# Side-chain requirements of a minibinder against YafP

The target was the putative N-acetyltransferase YafP from Lactobacillus brevis KB290.

Target sequence: MRLKTYEAKDLFDAYQLFRETVQKVNSHDYSPAQITAWLGPDTPAVQAKWQATLLDHQTYTAWQDDELVGFADMTSTGYLDRLYVSADHQGEGIGRELVTALEQAIPVSQYETAASITARPFFMAQGYQVIKQNTVVRDSVAMANFSMVKKANK

Starting binder sequence: QKYKALALLKGTLEYLKELFASAKENKGNRKKHKRRASFFLKIFMVINSEKVEDFTEDEIEKLIERFEEYVEEEEKKQ

The predicted pose of the binder on its target:
């Protein structure tokens, strides 16, 4: 497994991995209506917005040979925005390596994320702590997530 | 911001160059590369304020061919 900095050409693979992972992995903790709302419409306008933010944020891709197996991005303020690992490669340490690389690349006093029900145990294992449970509404569908923080090493 | 717009355009051109080179080497991948080319072309159209639905799939294919020609011409300048 090899980490690389995100490139514009990676969007097709990254966006597909996002949609597939939510459908296959997050569906264990969320209803079909919640999954549909999470994914949102699959349109060029949405895809262009993804490209813009993935290029603007610090974004790493994880590869096994020529297969994209994960990616994650973090804003310059230390907000971990997205983390997706292939459904076929869960439990292989890919998420840990992505998060570690992001935190090393962006030295801030406190890291933050909004973790799904699915991702909460993973972020706890990375040293994040829950500070609030939220109800988020998308397209009139309510979903739970968790605001989590991690204080940086001194 | 201007950096974001330039990066998106550059990414589209570089990816189309890769697809063109790959298509020459492996005919078995042509359908997969066509899907990728169409994906990035439609994003490029949105960035340039074009309405994707105003184009047929045949017109999209012709635009892909024009991008391939453009890439070939740019490579001759190097």
């Amino acid at each position: 497994m090899r980490l690389k900095t995100y490139e514009a050409k990676d969007l097709f693979d990254a966006y597909q991995l996002f949609r597939e992972t939510v459908q296959k992995v997050n569906s264990h903790d969320y209803s079909p209506a919640q999954i549909t709302a999470w994914l949102g419409p699959d349109t060029p306008a949405v895809q262009a917005k993804w490209q813009a933010t993935l290029l603007d944020h610090q974004t790493y891709t994880a590869w096994q040979d020529d297969e994209l197996v994960g990616f994650a991005d973090m804003t310059s303020t230390g907000y971990l925005d997205r983390l997706y690992v292939s459904a076929d490669h869960q439990g292989e340490g890919i998420g840990r390596e992505l998060v570690t690389a992001l935190e090393q690349a962006i030295p801030v006093s406190q890291y933050e994320t909004a973790a799904s029900i699915t991702a909460r145990p993973f972020f706890m294992a990375q040293g994040y702590q829950v500070i609030k449970q939220n109800t988020v509404v998308r397209d009139s569908v309510a979903m739970a997530n968790f605001s989590m923080v991690k204080k940086a090493n001194k | 911001q201007k950096y974001k717009a330039l990066a998106l355009l550059k990414g589209t051109l570089e990816y189309l160059k890769e697809l063109f080179a790959s298509a020459k080497e492996n005919k078995g991948n042509r359908k997969k590369h066509k899907r990728r080319a169409s994906f990035f072309l439609k994003i490029f159209m949105v960035i340039n304020s074009e309405k994707v639905e105003d184009f047929t799939e045949d017109e999209i294919e012709k635009l892909i061919e024009r991008f391939e020609e453009y890439v070939e011409e740019e490579e001759k300048k190097q």

However plausible they may seem, all structures and effects on binding described here were computed, not measured.

## The two interface helices of the binder

The first trial combined Leu8→Val, Glu18→Asp, Arg36→Tyr and Lys42→Ile, and the variant ranked far lower than the starting design. No reliable binding arrangement was predicted. In the parent, Leu8 of helix 1 lay against target Gln51 and Leu55, while Glu18 had no stable partner. On helix 2, Lys42 touched target Pro44, and Arg36 rested on target Phe12 and formed a salt bridge with Asp13. Tyrosine cannot supply that positive charge, but its cost could not be separated from the other mutations.

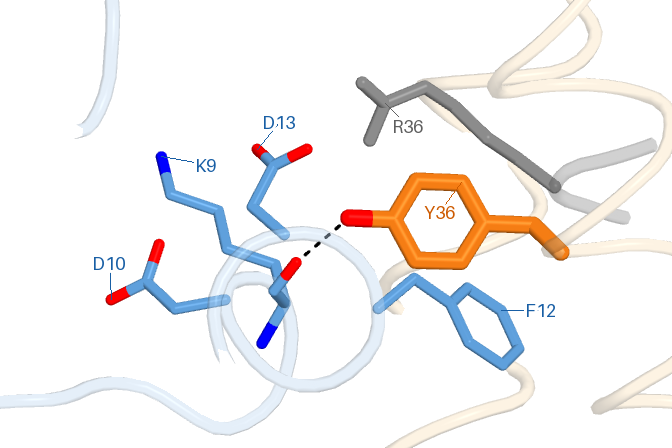
Binder Arg36→Tyr near target Lys9, Asp10, Phe12 and Asp13, with the old side chain in gray, the new one in orange and target residues in blue. Here and below, any dashes link polar atoms that lie close in one sampled model; the description keeps to bonds found in a majority of the models.

In the second trial, Thr12→Ile produced a design that was expected to be a much stronger binder. Threonine at this helix 1 position had made no lasting contact, whereas isoleucine packed against target Ala8. Replacing a hydroxyl with a longer hydrocarbon branch probably let it reach and bury the alanine methyl group. This design became the parent.

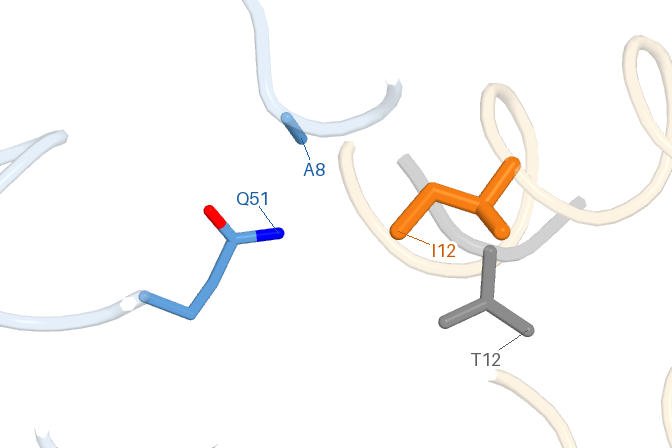
Binder Thr12→Ile beside target Ala8 and Gln51.

The third trial introduced Leu8→Ala, Tyr15→Gln, Arg35→Pro and Ile43→Met, and the result was far inferior by the score. The complex could no longer be modelled with confidence. In the parent, Leu8 had met target Leu55, binder Tyr15 had lain against target Lys9, Arg35 had grazed target Phe12 and Gln16, and Ile43 had covered target Pro44, Gln47 and Ala48. Proline may have disrupted helix 2, although lost packing at the other sites was also a possible cause.

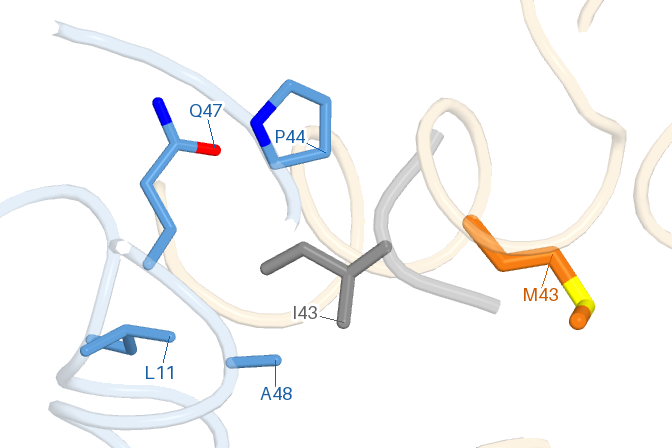
Binder Ile43→Met, with the variant laid onto the parent's pose, near target Leu11, Pro44, Gln47 and Ala48.

With Tyr15→Leu, Arg36→Tyr, Lys42→Phe and Val46→Phe, the fourth trial ranked far lower and yielded no dependable complex. It removed the ring that had met target Lys9 and the charge that had paired with target Asp13. It also placed large rings where Lys42 had touched target Pro44 and Val46 had touched Pro44 and Ala45. Crowding there was conceivable, but no mutation was isolated.

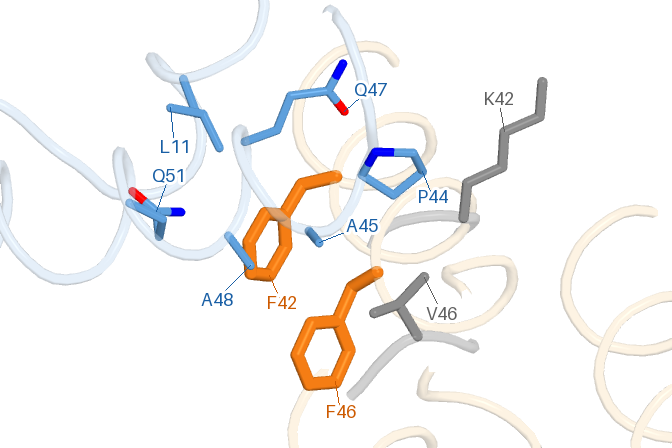
Binder Lys42→Phe and Val46→Phe, laid onto the parent's pose, near target Pro44, Ala45, Gln47 and Ala48.

## The surface around target Leu11 and Phe12

The fifth trial made the single mutation Phe39→Tyr, which was expected to give a much weaker binder. Phe39, on helix 2, had nestled among target Leu11, Phe12, Tyr15 and Gln47, and the variant had no convincing placement on the target. This largely nonpolar site may have lacked either room or a hydrogen-bonding partner for the added hydroxyl.

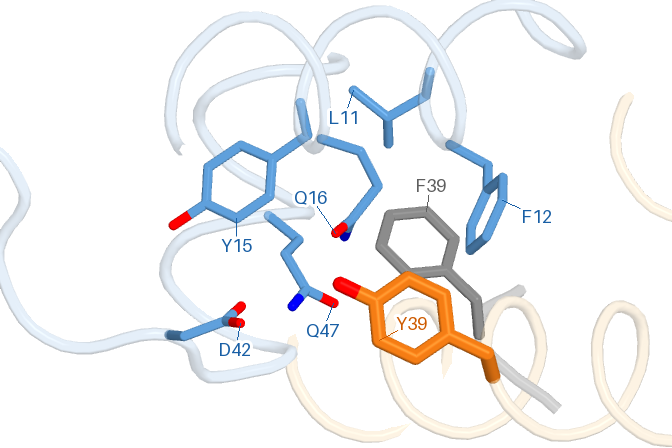
Binder Phe39→Tyr, laid onto the parent's pose, among target Leu11, Phe12, Tyr15 and Gln47.

In the sixth trial, Phe39→Leu ranked far below the parent, again without a reliable complex. Leucine is hydrophobic but shorter than phenylalanine and lacks its flat face. Together, the two substitutions suggested that the site around target Leu11 and Phe12 selected for the size and shape of an unsubstituted ring.

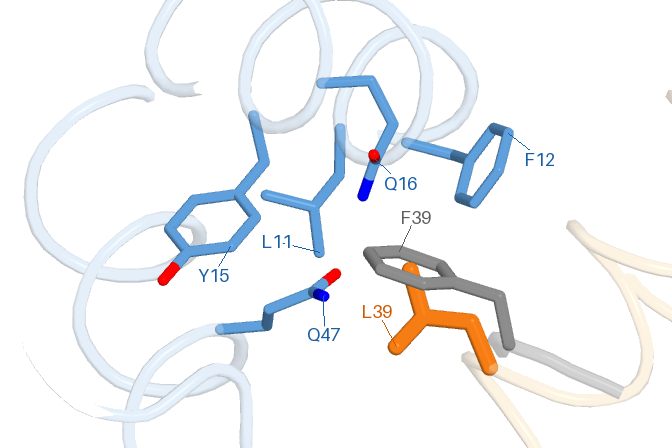
Binder Phe39→Leu among target Leu11, Phe12, Tyr15 and Gln47.

The seventh trial joined Leu8→Asp, Lys32→Leu, Arg36→Lys and Phe40→Tyr, and the design was superior by the score. Asp8 retained the contact with target Leu55. On helix 2, Leu32 reached target Phe12, which Lys32 had not steadily done, and Lys36 preserved both the packing on Phe12 and the salt bridge to Asp13. Tyr40 still lay against target Lys9, Leu11 and Phe12 and added hydrogen bonding to their backbone, while Ile43 lost touch with target Pro44. Either the nonpolar cover on Phe12 or the hydrogen bonding could have helped. All four mutations were carried into the new parent.

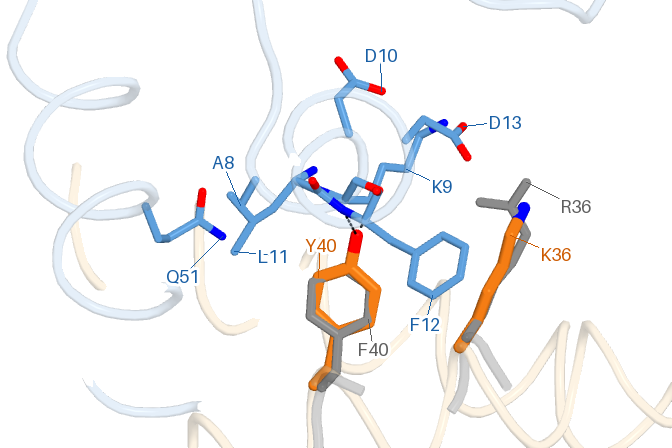
Binder Phe40→Tyr and Arg36→Lys beside target Lys9, Leu11, Phe12 and Asp13.

## Packing along the helical faces

Ile43→Val, in the eighth trial, ranked lower. Valine kept the helix 2 contacts with target Gln47 and Ala48 and added one with Leu11, while binder Val46 gained target Ala48. These additions did not explain the decline. Being one carbon smaller, valine may simply have filled the space less well.

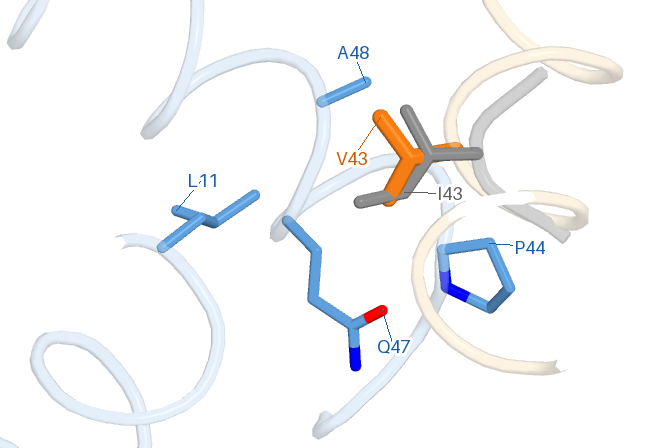
Binder Ile43→Val near target Leu11, Pro44, Gln47 and Ala48.

The ninth trial, Asp8→Ser, gave a variant expected to be a much weaker binder. Aspartate had packed against target Leu55, whereas serine only brushed Leu55 and Ala8. Since both leucine and aspartate had made the Leu55 contact, reach seemed to matter more than hydrophobicity at this helix 1 position.

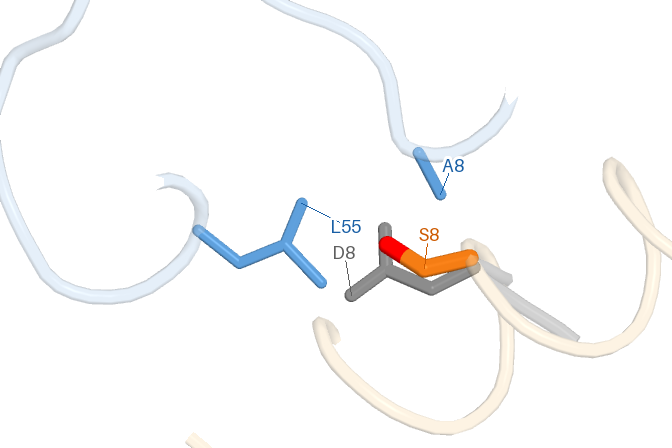
Binder Asp8→Ser beside target Ala8 and Leu55.

The tenth trial repeated Phe39→Leu in the current parent, and it was far inferior by the score. The ring had been lying against target Leu11, Phe12 and Gln47, and without it no trustworthy complex emerged. The mutations adopted nearby had evidently not made it dispensable.

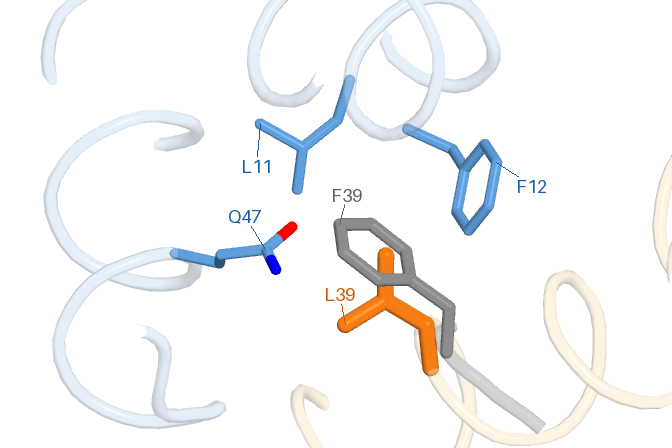
Binder Phe39→Leu near target Leu11, Phe12 and Gln47.

Lys42→Leu, the eleventh trial, ranked far lower and left the binder's placement uncertain. This helix 2 lysine had touched only target Pro44, which did not account for so large an effect. Its long, flexible chain may have suited the proline better than a branched one, or its charge may have mattered.

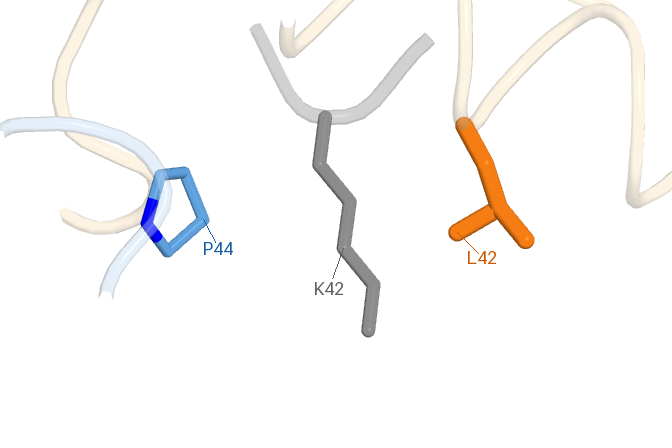
Binder Lys42→Leu, laid onto the parent's pose, beside target Pro44.

The twelfth trial brought together Ala7→Pro, Tyr15→Gln, Ala21→Ser and Asp54→Asn, and a much weaker binder was expected. Only position 15 had a steady target contact, and glutamine merely skimmed target Lys9, whose aliphatic chain the tyrosine ring had packed against. Binder Asp8 also lost target Leu55, and Tyr40 lost target Leu11. The missing ring or a distortion of helix 1 by proline could have been responsible.

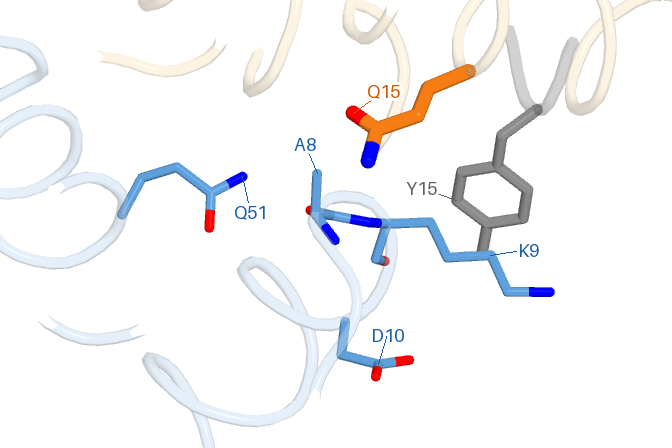
Binder Tyr15→Gln near target Ala8, Lys9, Asp10 and Gln51.

In the thirteenth trial, the reversion Tyr40→Phe ranked about level with the parent. The backbone hydrogen bonding disappeared, but the ring stayed against target Lys9, Leu11 and Phe12, and binder Asp8 gained target Ala8. The hydroxyl therefore appeared to add little and was unlikely to explain the gain in the seventh trial by itself. The parent kept Tyr40.

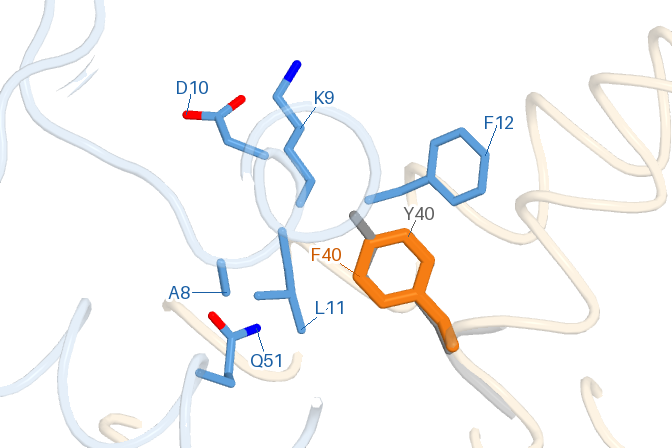
Binder Tyr40→Phe beside target Lys9, Leu11 and Phe12.

Ile43→Phe, in the fourteenth trial, was far inferior by the score. The ring kept target Gln47 and Ala48 and reached Leu11, and binder Asp8 gained target Ala8. However, Tyr40 lost target Leu11 and Val46 lost target Ala45, as though the extra bulk had displaced its helix 2 neighbours. Because the smaller valine had also ranked lower, the site seemed to favor isoleucine's intermediate size.

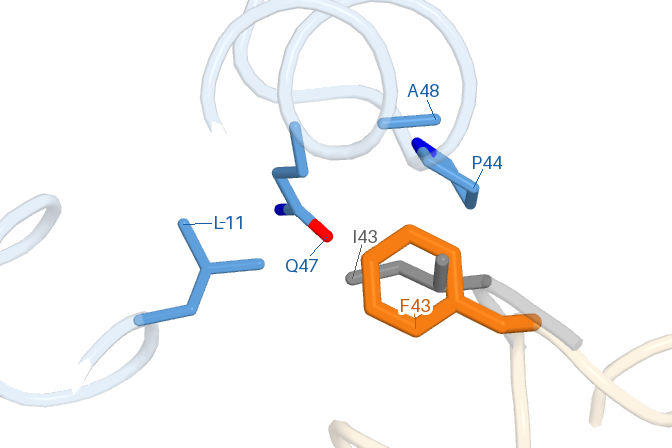
Binder Ile43→Phe near target Leu11, Pro44, Gln47 and Ala48.

## The binder's loops and adjoining helices

The fifteenth trial tested Lys4→Leu, and the design was expected to be a stronger binder. Lysine in this N-terminal loop had had no stable partner, whereas leucine packed against target Gln51. Binder Asp8 gained target Ala8, and Ile43 recovered target Pro44. A nonpolar side chain probably settled more readily against the glutamine's methylene groups, extending the interface. The variant became the parent.

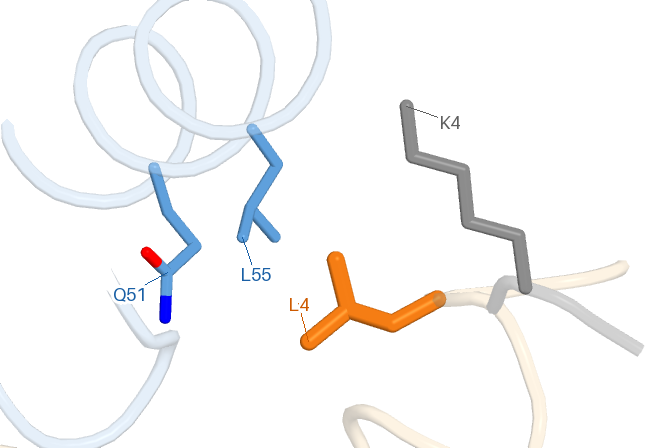
Binder Lys4→Leu, with the old binder laid onto the new pose, near target Gln51 and Leu55.

Lys27→Leu, in the sixteenth trial, left the ranking essentially unchanged. Neither residue made a lasting target contact from this loop between the helices, so the added hydrophobic surface presumably had nothing to cover. The mutation was not retained.

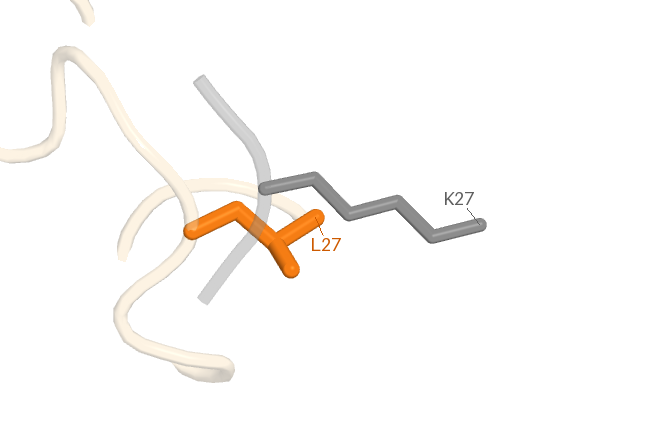
Binder Lys27→Leu, with no target residue close enough to be drawn.

The seventeenth trial combined Asp8→Asn, Tyr40→Phe, Lys42→Arg and Ile43→Leu, and it ranked far lower. Asn8 and Leu43 kept their predecessors' partners, and Phe40 kept its packing without the hydrogen bonding. Arg42 made only glancing contact with target Pro44, and Val46 lost target Ala45. As Tyr40→Phe alone had been neutral in an earlier parent, the other mutations were likelier causes, perhaps through a looser fit around Pro44 and Ala45.

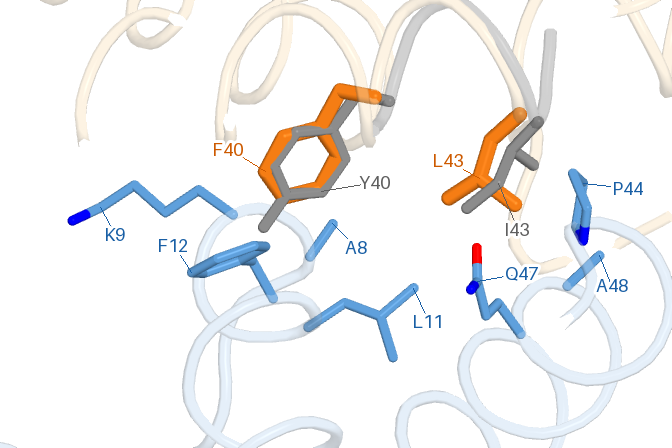
Binder Tyr40→Phe and Ile43→Leu near target Lys9, Leu11, Phe12, Pro44, Gln47 and Ala48.

Leu4→Ile, Ile12→Leu, Arg35→Lys and Tyr40→Met made up the eighteenth trial, whose design was far inferior by the score. Ile4 met target Leu55 instead of Gln51, while Leu12 and Lys35 stayed on target Ala8 and Phe12, respectively. Met40 retained only target Leu11, giving up Lys9, Phe12 and the hydrogen bonding. Binder Asp8 also lost target Ala8, and Ile43 lost target Pro44. Removal of the broad ring at position 40 was a plausible cause, though it was not tested alone.

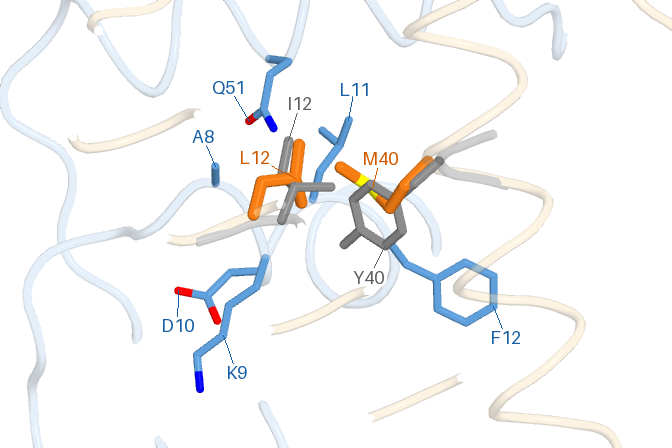
Binder Tyr40→Met and Ile12→Leu near target Ala8, Lys9, Leu11 and Phe12.

## The interface as a whole

The best design was that of the fifteenth trial, which carried Lys4→Leu, Leu8→Asp, Thr12→Ile, Lys32→Leu, Arg36→Lys and Phe40→Tyr. It ranked far higher than the starting design, and its interface was predicted with confidence.

Final binder sequence: QKYLALADLKGILEYLKELFASAKENKGNRKLHKRKASFYLKIFMVINSEKVEDFTEDEIEKLIERFEEYVEEEEKKQ

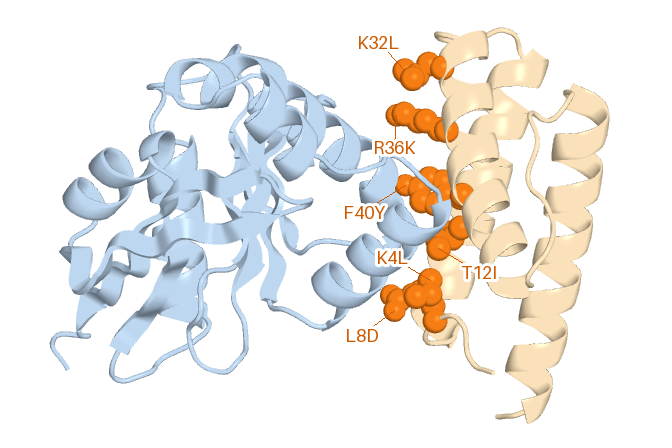
The final complex, with the target in pale blue, the binder in pale orange and side chains that differ from the start as orange spheres.

The predictions favored a close fit by binder helix 2 around target Leu11 and Phe12. Position 39 called for phenylalanine, while either phenylalanine or tyrosine served at 40. Leu32, Arg35 and Lys36 also covered target Phe12, and arginine or lysine at 36 paired with target Asp13, although that charge was never tested alone. Against target Pro44, Ala45, Gln47 and Ala48, the preferred set was Lys42, Ile43 and Val46, the last of which was changed only in combination.

Toward the binder's N-terminus, the predictions favored leucine at 4 against target Gln51, isoleucine at 12 against target Ala8, and enough length at 8 to reach target Leu55. Binder Tyr15 covered target Lys9 and seemed worth keeping, on the evidence of combined mutations.

They argued against tyrosine or leucine at 39, leucine at 42, valine or phenylalanine at 43 and serine at 8, and less directly against proline within the helices or loss of the ring at 40. Added hydrophobicity was favored where it reached uncovered target surface without disturbing the existing fit.